User: I'm looking at a minibinder made for a DUF5063 domain-containing protein from Gammaproteobacteria.
Target sequence: MSPQHRELANVARDYCEMVETVEYIDEQWIELVAALLPRLHAAVSALGTVGLVSKRHTRVDLDARFEFYSKLRSLLGEKDSYWLEFDVAEDGQSKSGSLADDLTDIYCELKEGLNLMEGEPSQALEGLRVGYHLHWGRHLINAQRHLYELRSSYQIDL
Starting design: MSKEEAKKYAKLLDEFFERKGISDGVRASVDENGKLAIDAKNEAIGYQLEDFLDFLFFQKGISKEELKEVADEVYDAFDDAEDLLDLEFLLR

This is the structural model for those sequences.
Amino acid sequence: MSPQHRELANVARDYCEMVETVEYIDEQWIELVAALLPRLHAAVSALGTVGLVSKRHTRVDLDARFEFYSKLRSLLGEKDSYWLEFDVAEDGQSKSGSLADDLTDIYCELKEGLNLMEGEPSQALEGLRVGYHLHWGRHLINAQRHLYELRSSYQIDL
Amino acid sequence: MSKEEAKKYAKLLDEFFERKGISDGVRASVDENGKLAIDAKNEAIGYQLEDFLDFLFFQKGISKEELKEVADEVYDAFDDAEDLLDLEFLLR
């Protein structure tokens, strides 16, 4: 396994463990995840550019997915929601961004890739590469932006 | 999924696509057999499935029990759309 593939697997494992085991979200947890996501981004970008799209959907465990999201949403509370650049500031407009949604989507894609890595490493890496470019990469970018904003707010006295 | 449920989910899919800013070249419908179908020319369509399920559960309040009952047909609609895109690419 190449050094770049080993780094991706290592950071993916670190990420999955952090979000799986969280019991409360404080400033330290925010700092740790905020540091992990740039590492993850660099590692997945090293896989190269998007090629032909050919992915069949794996049936996701909806109970596990929604339970995972609900846990993160509850722990994040007011820290969860943010405005996306496409949101229009008009009456009735609600925030479309959710850090819990971003972290859950990243988690599900990484976990699927890790589950395939030992048996089908080429398929695992292709799924992660293509999924990043077409789907969870946007979640990764949005999560990093929102975590930066949360970290900045800790530095402001009220 | 009944034909009326398929119409409900086709409308929800179109709303979702508008929110994601990808409605151009993507449309949901109900076919002559009463089945949910997605017509897509956007290569990213297959990767939107998880976001759609989250949209249904968290934004539209559709229960986990209902989602589990309709999940196979939703998955099939996304898989079929992806298969058609692959076929169109091979035939270029």
How does the starting design sit on the target?

Expert: Its second and third helices carry the interface. On helix 2, Tyr47 packs on the target's Lys55, Val130, Gly131 and Leu134, while Phe57 and Phe58 lie against the target's Phe66 and Tyr69. On helix 3, Asp72, Asp76 and Asp79 form salt bridges with the target's Arg59, and Lys68 pairs with its Asp63. Everything here, structures and outcomes alike, is computed: these are predicted changes in binding, and none has been measured.

User: Start with Asp54His. Asp54, on helix 2, forms a salt bridge with the target's Arg65 but also sits near two target acids, Asp101 and Asp105. How would you rate the change for affinity: positive, negative or null?

Expert: Negative, most likely; predicted binding is worse, so the starting design remains the baseline. His54 has no reliably modelled position. A likely reason is the loss of the negative charge that paired with Arg65, which seems to outweigh any relief from the neighbouring acids.

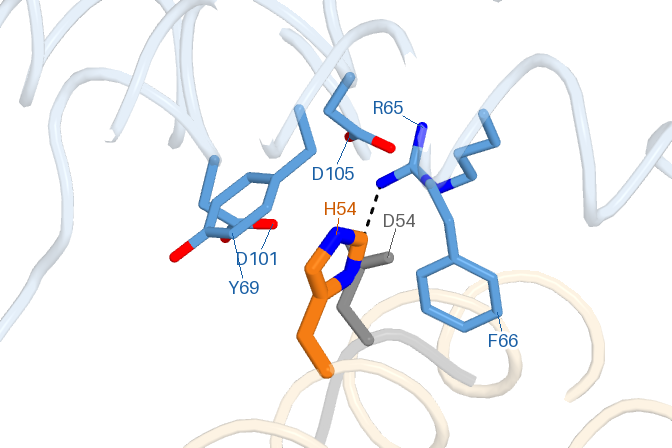
Asp54His beside the target's Arg65, Phe66, Tyr69, Asp101 and Asp105, with the old side chain gray, the new one orange and the target's residues blue. Throughout, dashed lines are the polar contacts of just the one model drawn; only those that persist from model to model count as bonds in the text.

User: Next is Glu43Phe, also on helix 2. Glu43 has no steady contact with the target. Can the change be regarded as beneficial for engagement?

Expert: No, it looks inconsequential, with predicted binding about the same, and the baseline stays put. Phe43 only grazes the target's Val53. Elsewhere, the binder's Gln59 gains a hydrogen bond to the target's Ser96, while Asp51 no longer packs on His135. Such a light touch from the new ring probably adds little.

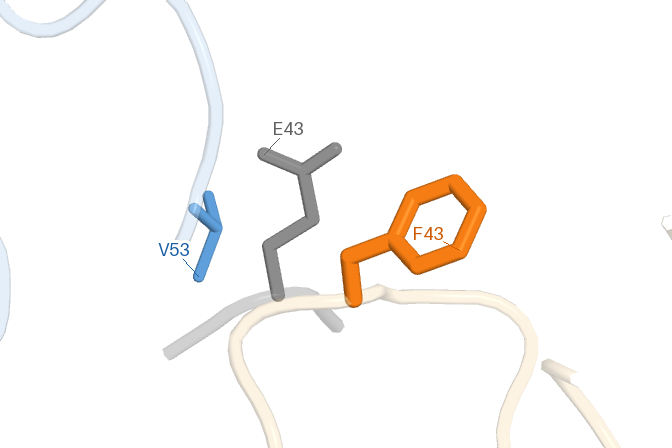
Glu43Phe near the target's Val53.

User: Now helix 1, with Lys20Arg. Lys20 makes no steady contact either. If I were deciding whether to order this design, would it bind better or worse than the baseline?

Expert: Better, by prediction, so Arg20 is carried forward in a new baseline. The contacts don't readily explain it, because Arg20 lies near the target's Arg138, a like charge. The modelled gains are elsewhere: the binder's Ala44 now packs on Leu134 and Phe58 on Ser98, though Asp51 loses its packing on His135.

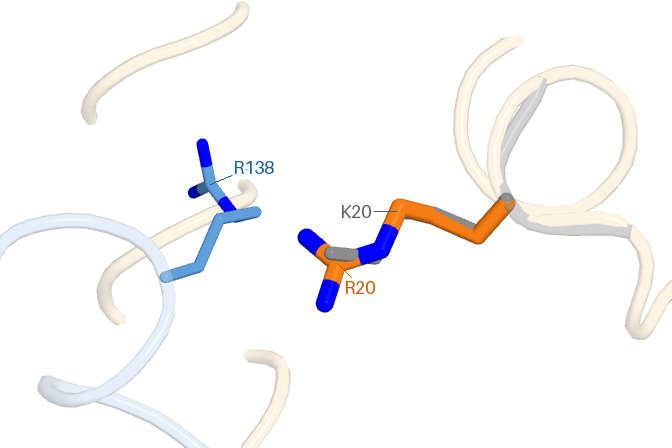
Lys20Arg near the target's Arg138, with the old binder laid onto the new pose.

User: On that baseline, take Tyr47Gly. Tyr47 packs on the target's Lys55, Val130, Gly131 and Leu134. Does binding rise?

Expert: No, it falls, and the predicted drop is large. The baseline keeps Tyr47. Gly47 offers only a hydrogen bond from its own backbone to the target's Arg138, and the whole pose shifts. Ala44 and Phe58 lose packing too. Glycine has no side chain to replace the tyrosine ring, which probably accounts for much of the loss.

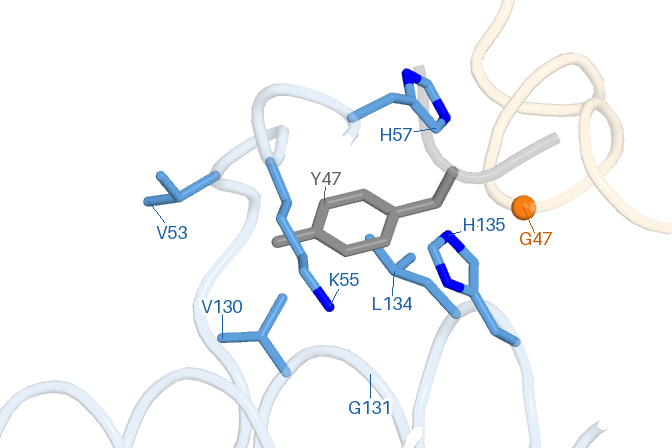
Tyr47Gly among the target's Val53, Lys55, His57, Val130, Gly131, Leu134 and His135.

User: Then a double change, Phe58Val/Glu82Gln. Phe58 packs on the target's Tyr69, Ser98 and Asp101, and Glu82, on helix 3, packs on Lys55. Positive, negative or null for affinity?

Expert: Negative, most likely: predicted binding is worse, and neither change is kept. Val58 still packs on Tyr69 but no longer on Ser98 or Asp101, and Gln82 has no steady contact. The smaller valine and the lost charge near Lys55 could each contribute; the pair can't tell us how much.

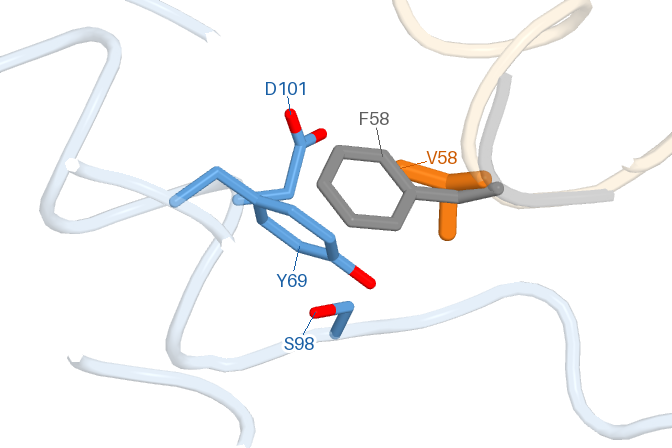
Phe58Val beside the target's Tyr69, Ser98 and Asp101, with the old binder laid onto the new pose.

User: Another pair: Gln48Met/Tyr75Val. Gln48 just brushes the target's Leu134. Tyr75, on helix 3, packs on His57, Arg59 and Val60, and its side chain hydrogen-bonds to the backbone of Val60. Is this beneficial?

Expert: No, it is detrimental by prediction, and the baseline is unchanged. Val75 packs only on Arg59, and Met48 has no steady contact. Leu49 and Glu82 of the binder pick up packing on Val60 and Arg56, apparently without making up the difference. Valine can't form tyrosine's side-chain hydrogen bond, a plausible part of the cost, though the two changes aren't separated.

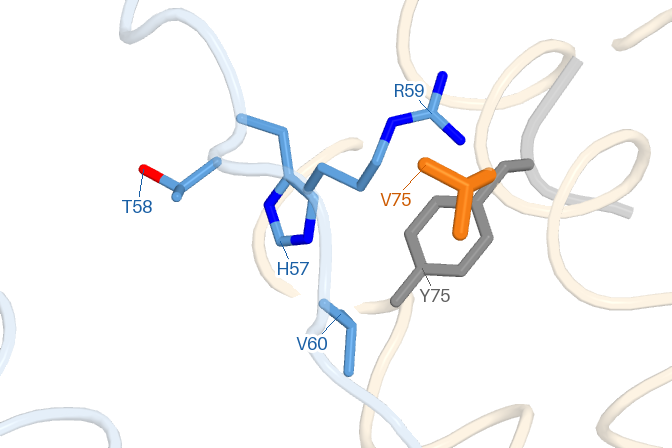
Tyr75Val near the target's His57, Thr58, Arg59 and Val60.

User: Back to position 20, with Arg20Met. Arg20 sits near the target's like-charged Arg138. Would this design bind better or worse than the baseline?

Expert: Worse, and by a wide margin in the prediction, so Arg20 stays. Met20 makes no steady contact, and the binder's Ala44 loses its packing on Leu134. Removing a like charge might have been expected to help, so the local contacts don't explain the size of the drop.

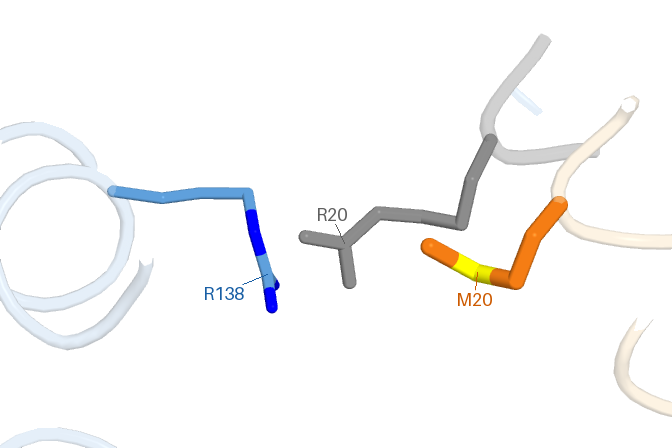
Arg20Met near the target's Arg138.

User: Consider Tyr47Arg. The tyrosine still packs on the target's Lys55, Val130, Gly131 and Leu134. Does binding rise with arginine there?

Expert: No, it falls sharply in the prediction, and Tyr47 stays in the baseline. Arg47 actually gains polar contacts: a salt bridge with the target's Glu109 and hydrogen bonds to His57 and the backbone of Gly127. It packs on His57, Gly131 and Leu134, but not on Lys55 or Val130. The new charge pairing probably doesn't repay the lost aromatic packing.

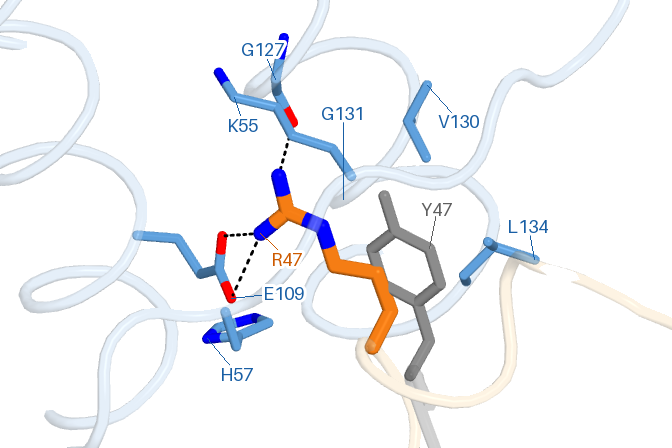
Tyr47Arg among the target's Lys55, His57, Glu109, Gly127, Val130, Gly131 and Leu134.

User: Next, Glu43Tyr/Lys64Arg. Glu43 now brushes the target's Ser54, and Lys64, on helix 3, packs on Phe66. How do you rate the pair for affinity?

Expert: Positive, most likely, with a large predicted gain. Both Tyr43 and Arg64 are carried forward in the new baseline, alongside Arg20. Tyr43 packs on the target's Val53, Ser54 and Lys55; Arg64 keeps Phe66 and adds a salt bridge with Glu67. Tyr47 also reaches Val53 and the backbone of Ser54. New aromatic packing and new charge pairing both plausibly help, but their shares are unknown.

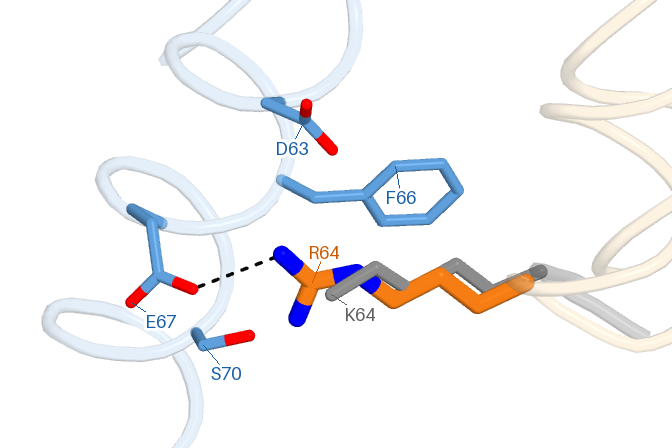
Lys64Arg beside the target's Asp63, Phe66, Glu67 and Ser70.

User: On this new baseline, try Leu67Met/Asp79Leu, both on helix 3. Leu67 packs on the target's Phe66, and Asp79 forms a salt bridge with Arg59. Is the pair beneficial?

Expert: No, it is strongly detrimental by prediction, and the baseline holds. Met67 only skims Leu62, and Leu79 only skims Arg56. Tyr43 also loses its packing on Lys55. Leucine can't replace aspartate's charge opposite Arg59, which may be part of the problem, but the pair leaves the blame undivided.

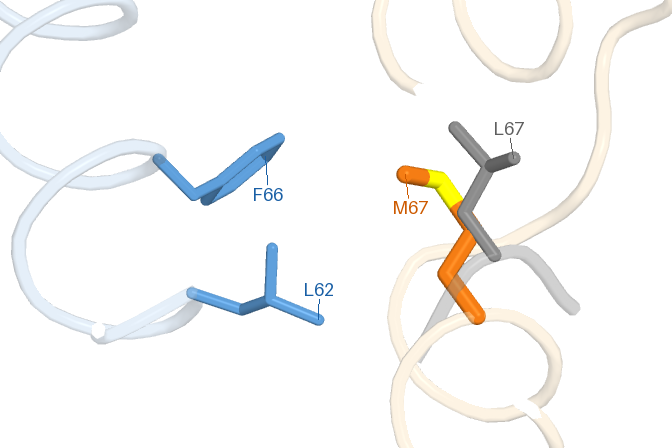
Leu67Met near the target's Leu62 and Phe66.

User: What about Arg64Ile alone? Arg64 packs on the target's Phe66 and forms a salt bridge with Glu67. Better or worse than the baseline?

Expert: Worse, with a large predicted drop, so Arg64 is retained. Ile64 still packs on Phe66, but the pose shifts and Tyr43 loses its packing on Val53, Ser54 and Lys55. Isoleucine has no charge to pair with Glu67, which likely contributes.

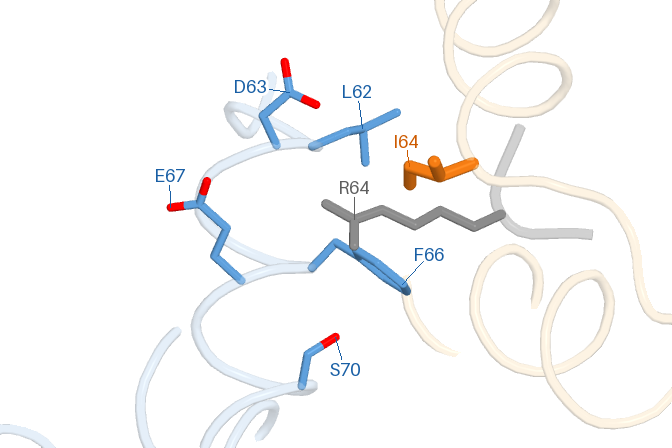
Arg64Ile beside the target's Leu62, Asp63, Phe66, Glu67 and Ser70.

User: Now Tyr47Trp/Phe57Met. Tyr47 packs on the target's Val53, Arg56, Val130, Gly131 and Leu134, and hydrogen-bonds to the backbone of Ser54. Phe57 packs on Phe66 and Tyr69. Does binding rise?

Expert: No, it falls far below the baseline in the prediction, and neither change is kept. Trp47 preserves much of the old contact, including the bond to Ser54's backbone, but loses Val53. Met57 keeps Phe66 and loses Tyr69. Tyr43 also lets go of Val53, Ser54 and Lys55. Methionine's lack of an aromatic ring may matter, but the pair doesn't isolate it.

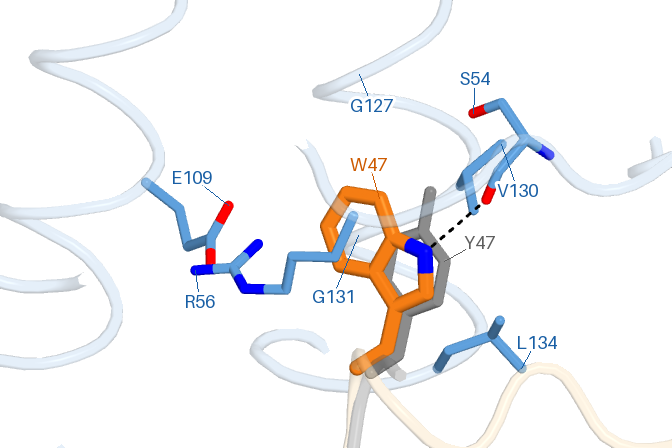
Tyr47Trp among the target's Ser54, Arg56, Glu109, Gly127, Val130, Gly131 and Leu134.

User: Position 20 again: Arg20Trp. Arg20 now packs on the target's Arg138 despite the like charge. Positive, negative or null?

Expert: Negative, most likely, and the predicted loss is large; Arg20 remains. Trp20 still packs on Arg138, so that contact doesn't explain the result. The visible cost is at Tyr43, which loses Val53, Ser54 and Lys55, but why a change at position 20 would cause this isn't clear.

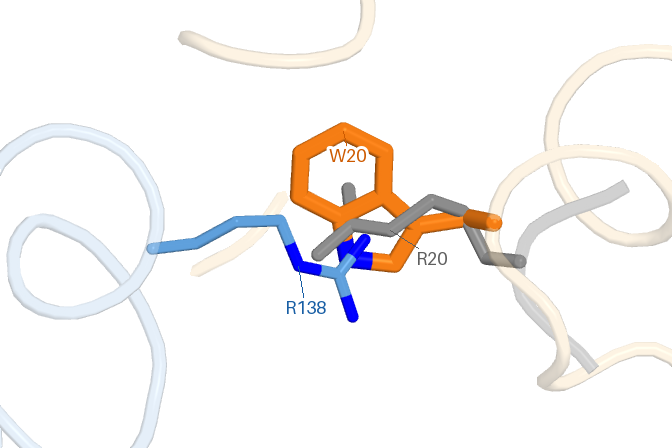
Arg20Trp beside the target's Arg138.

User: Take Phe57Ile/Asp83Gln. Phe57 packs on the target's Phe66 and Tyr69, and Asp83, on helix 3, forms a salt bridge with Lys55. Is the pair beneficial for engagement?

Expert: No, it is heavily detrimental by prediction, and the baseline is unchanged. Neither new residue can be placed with confidence. Isoleucine lacks the aromatic ring and glutamine lacks the charge, so either loss could contribute, and the pair doesn't say which dominates.

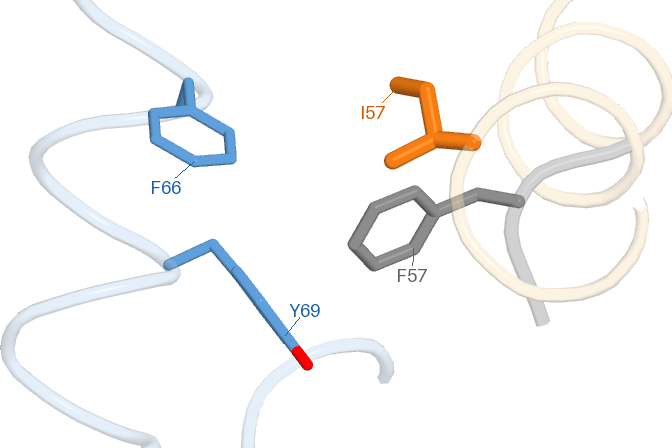
Phe57Ile near the target's Phe66 and Tyr69.

User: And Leu53Tyr, on helix 2? Leu53 lightly touches the target's Leu62. Would that design bind better or worse than the baseline?

Expert: Worse, again by a large predicted margin, so Leu53 stays. Tyr53 gains local packing on Val60 and Leu62, yet Tyr43 loses Val53, Ser54 and Lys55. The larger side chain may disturb the fit; its own added contacts clearly don't rescue the prediction.

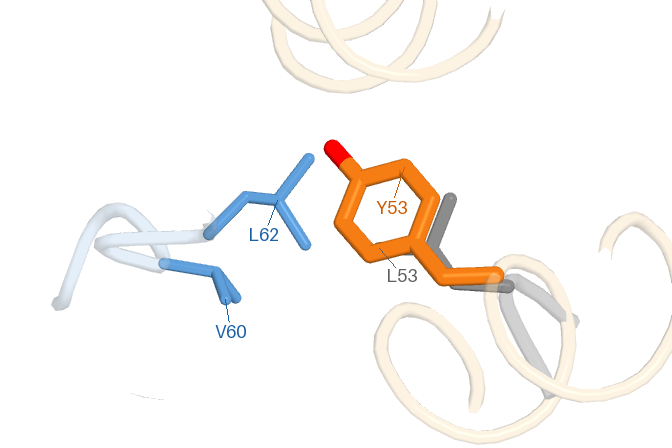
Leu53Tyr beside the target's Val60 and Leu62.

User: Which design ends up best overall?

Expert: The one carrying Lys20Arg, Glu43Tyr and Lys64Arg, predicted to bind far better than the starting design.
Final design: MSKEEAKKYAKLLDEFFERRGISDGVRASVDENGKLAIDAKNYAIGYQLEDFLDFLFFQKGISREELKEVADEVYDAFDDAEDLLDLEFLLR

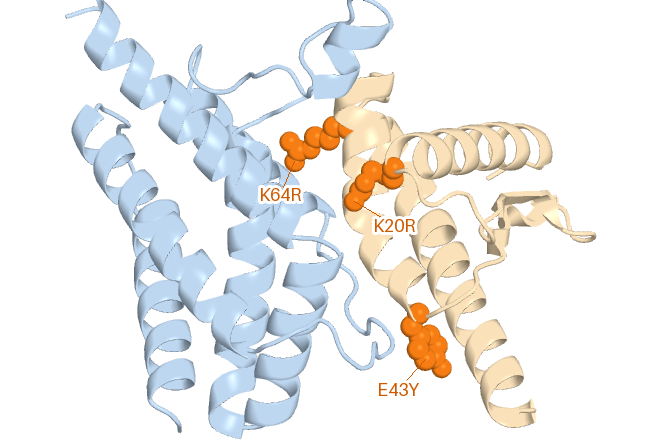
The whole final complex, target pale blue and binder pale orange, with the side chains that differ from the start, at positions 20, 43 and 64, as orange spheres.

User: So what does this target want from a binder?

Expert: The predictions favor an aromatic face on helix 2 flanked by well-placed charges. Tyrosine is the best residue tried at 47, against the target's 53–56 loop and Val130 to Leu134: glycine and arginine each fail alone, and tryptophan fails alongside another change. Phenylalanine is favored at 57 and 58, facing Phe66 and Tyr69, though its replacements were only tried in pairs. Tyr43 adds packing on the 53–55 stretch, but it arrived with Arg64, and phenylalanine there did nothing on an earlier baseline.

For charge, keep arginine at 64, near Glu67, and acids at 54, 79 and 83, facing Arg65, Arg59 and Lys55; the evidence at 79 and 83 comes from pairs. Arginine at 20 outperforms lysine, methionine and tryptophan in the predictions, for reasons the contacts don't reveal. Keep leucine at 53 and, more tentatively, leucine at 67 and tyrosine at 75.

Avoid trading aromatic packing for a new salt bridge at 47, removing charges that already have partners, or adding bulk at 53. A new local contact is no guarantee: several designs gain one and are still predicted to bind far worse.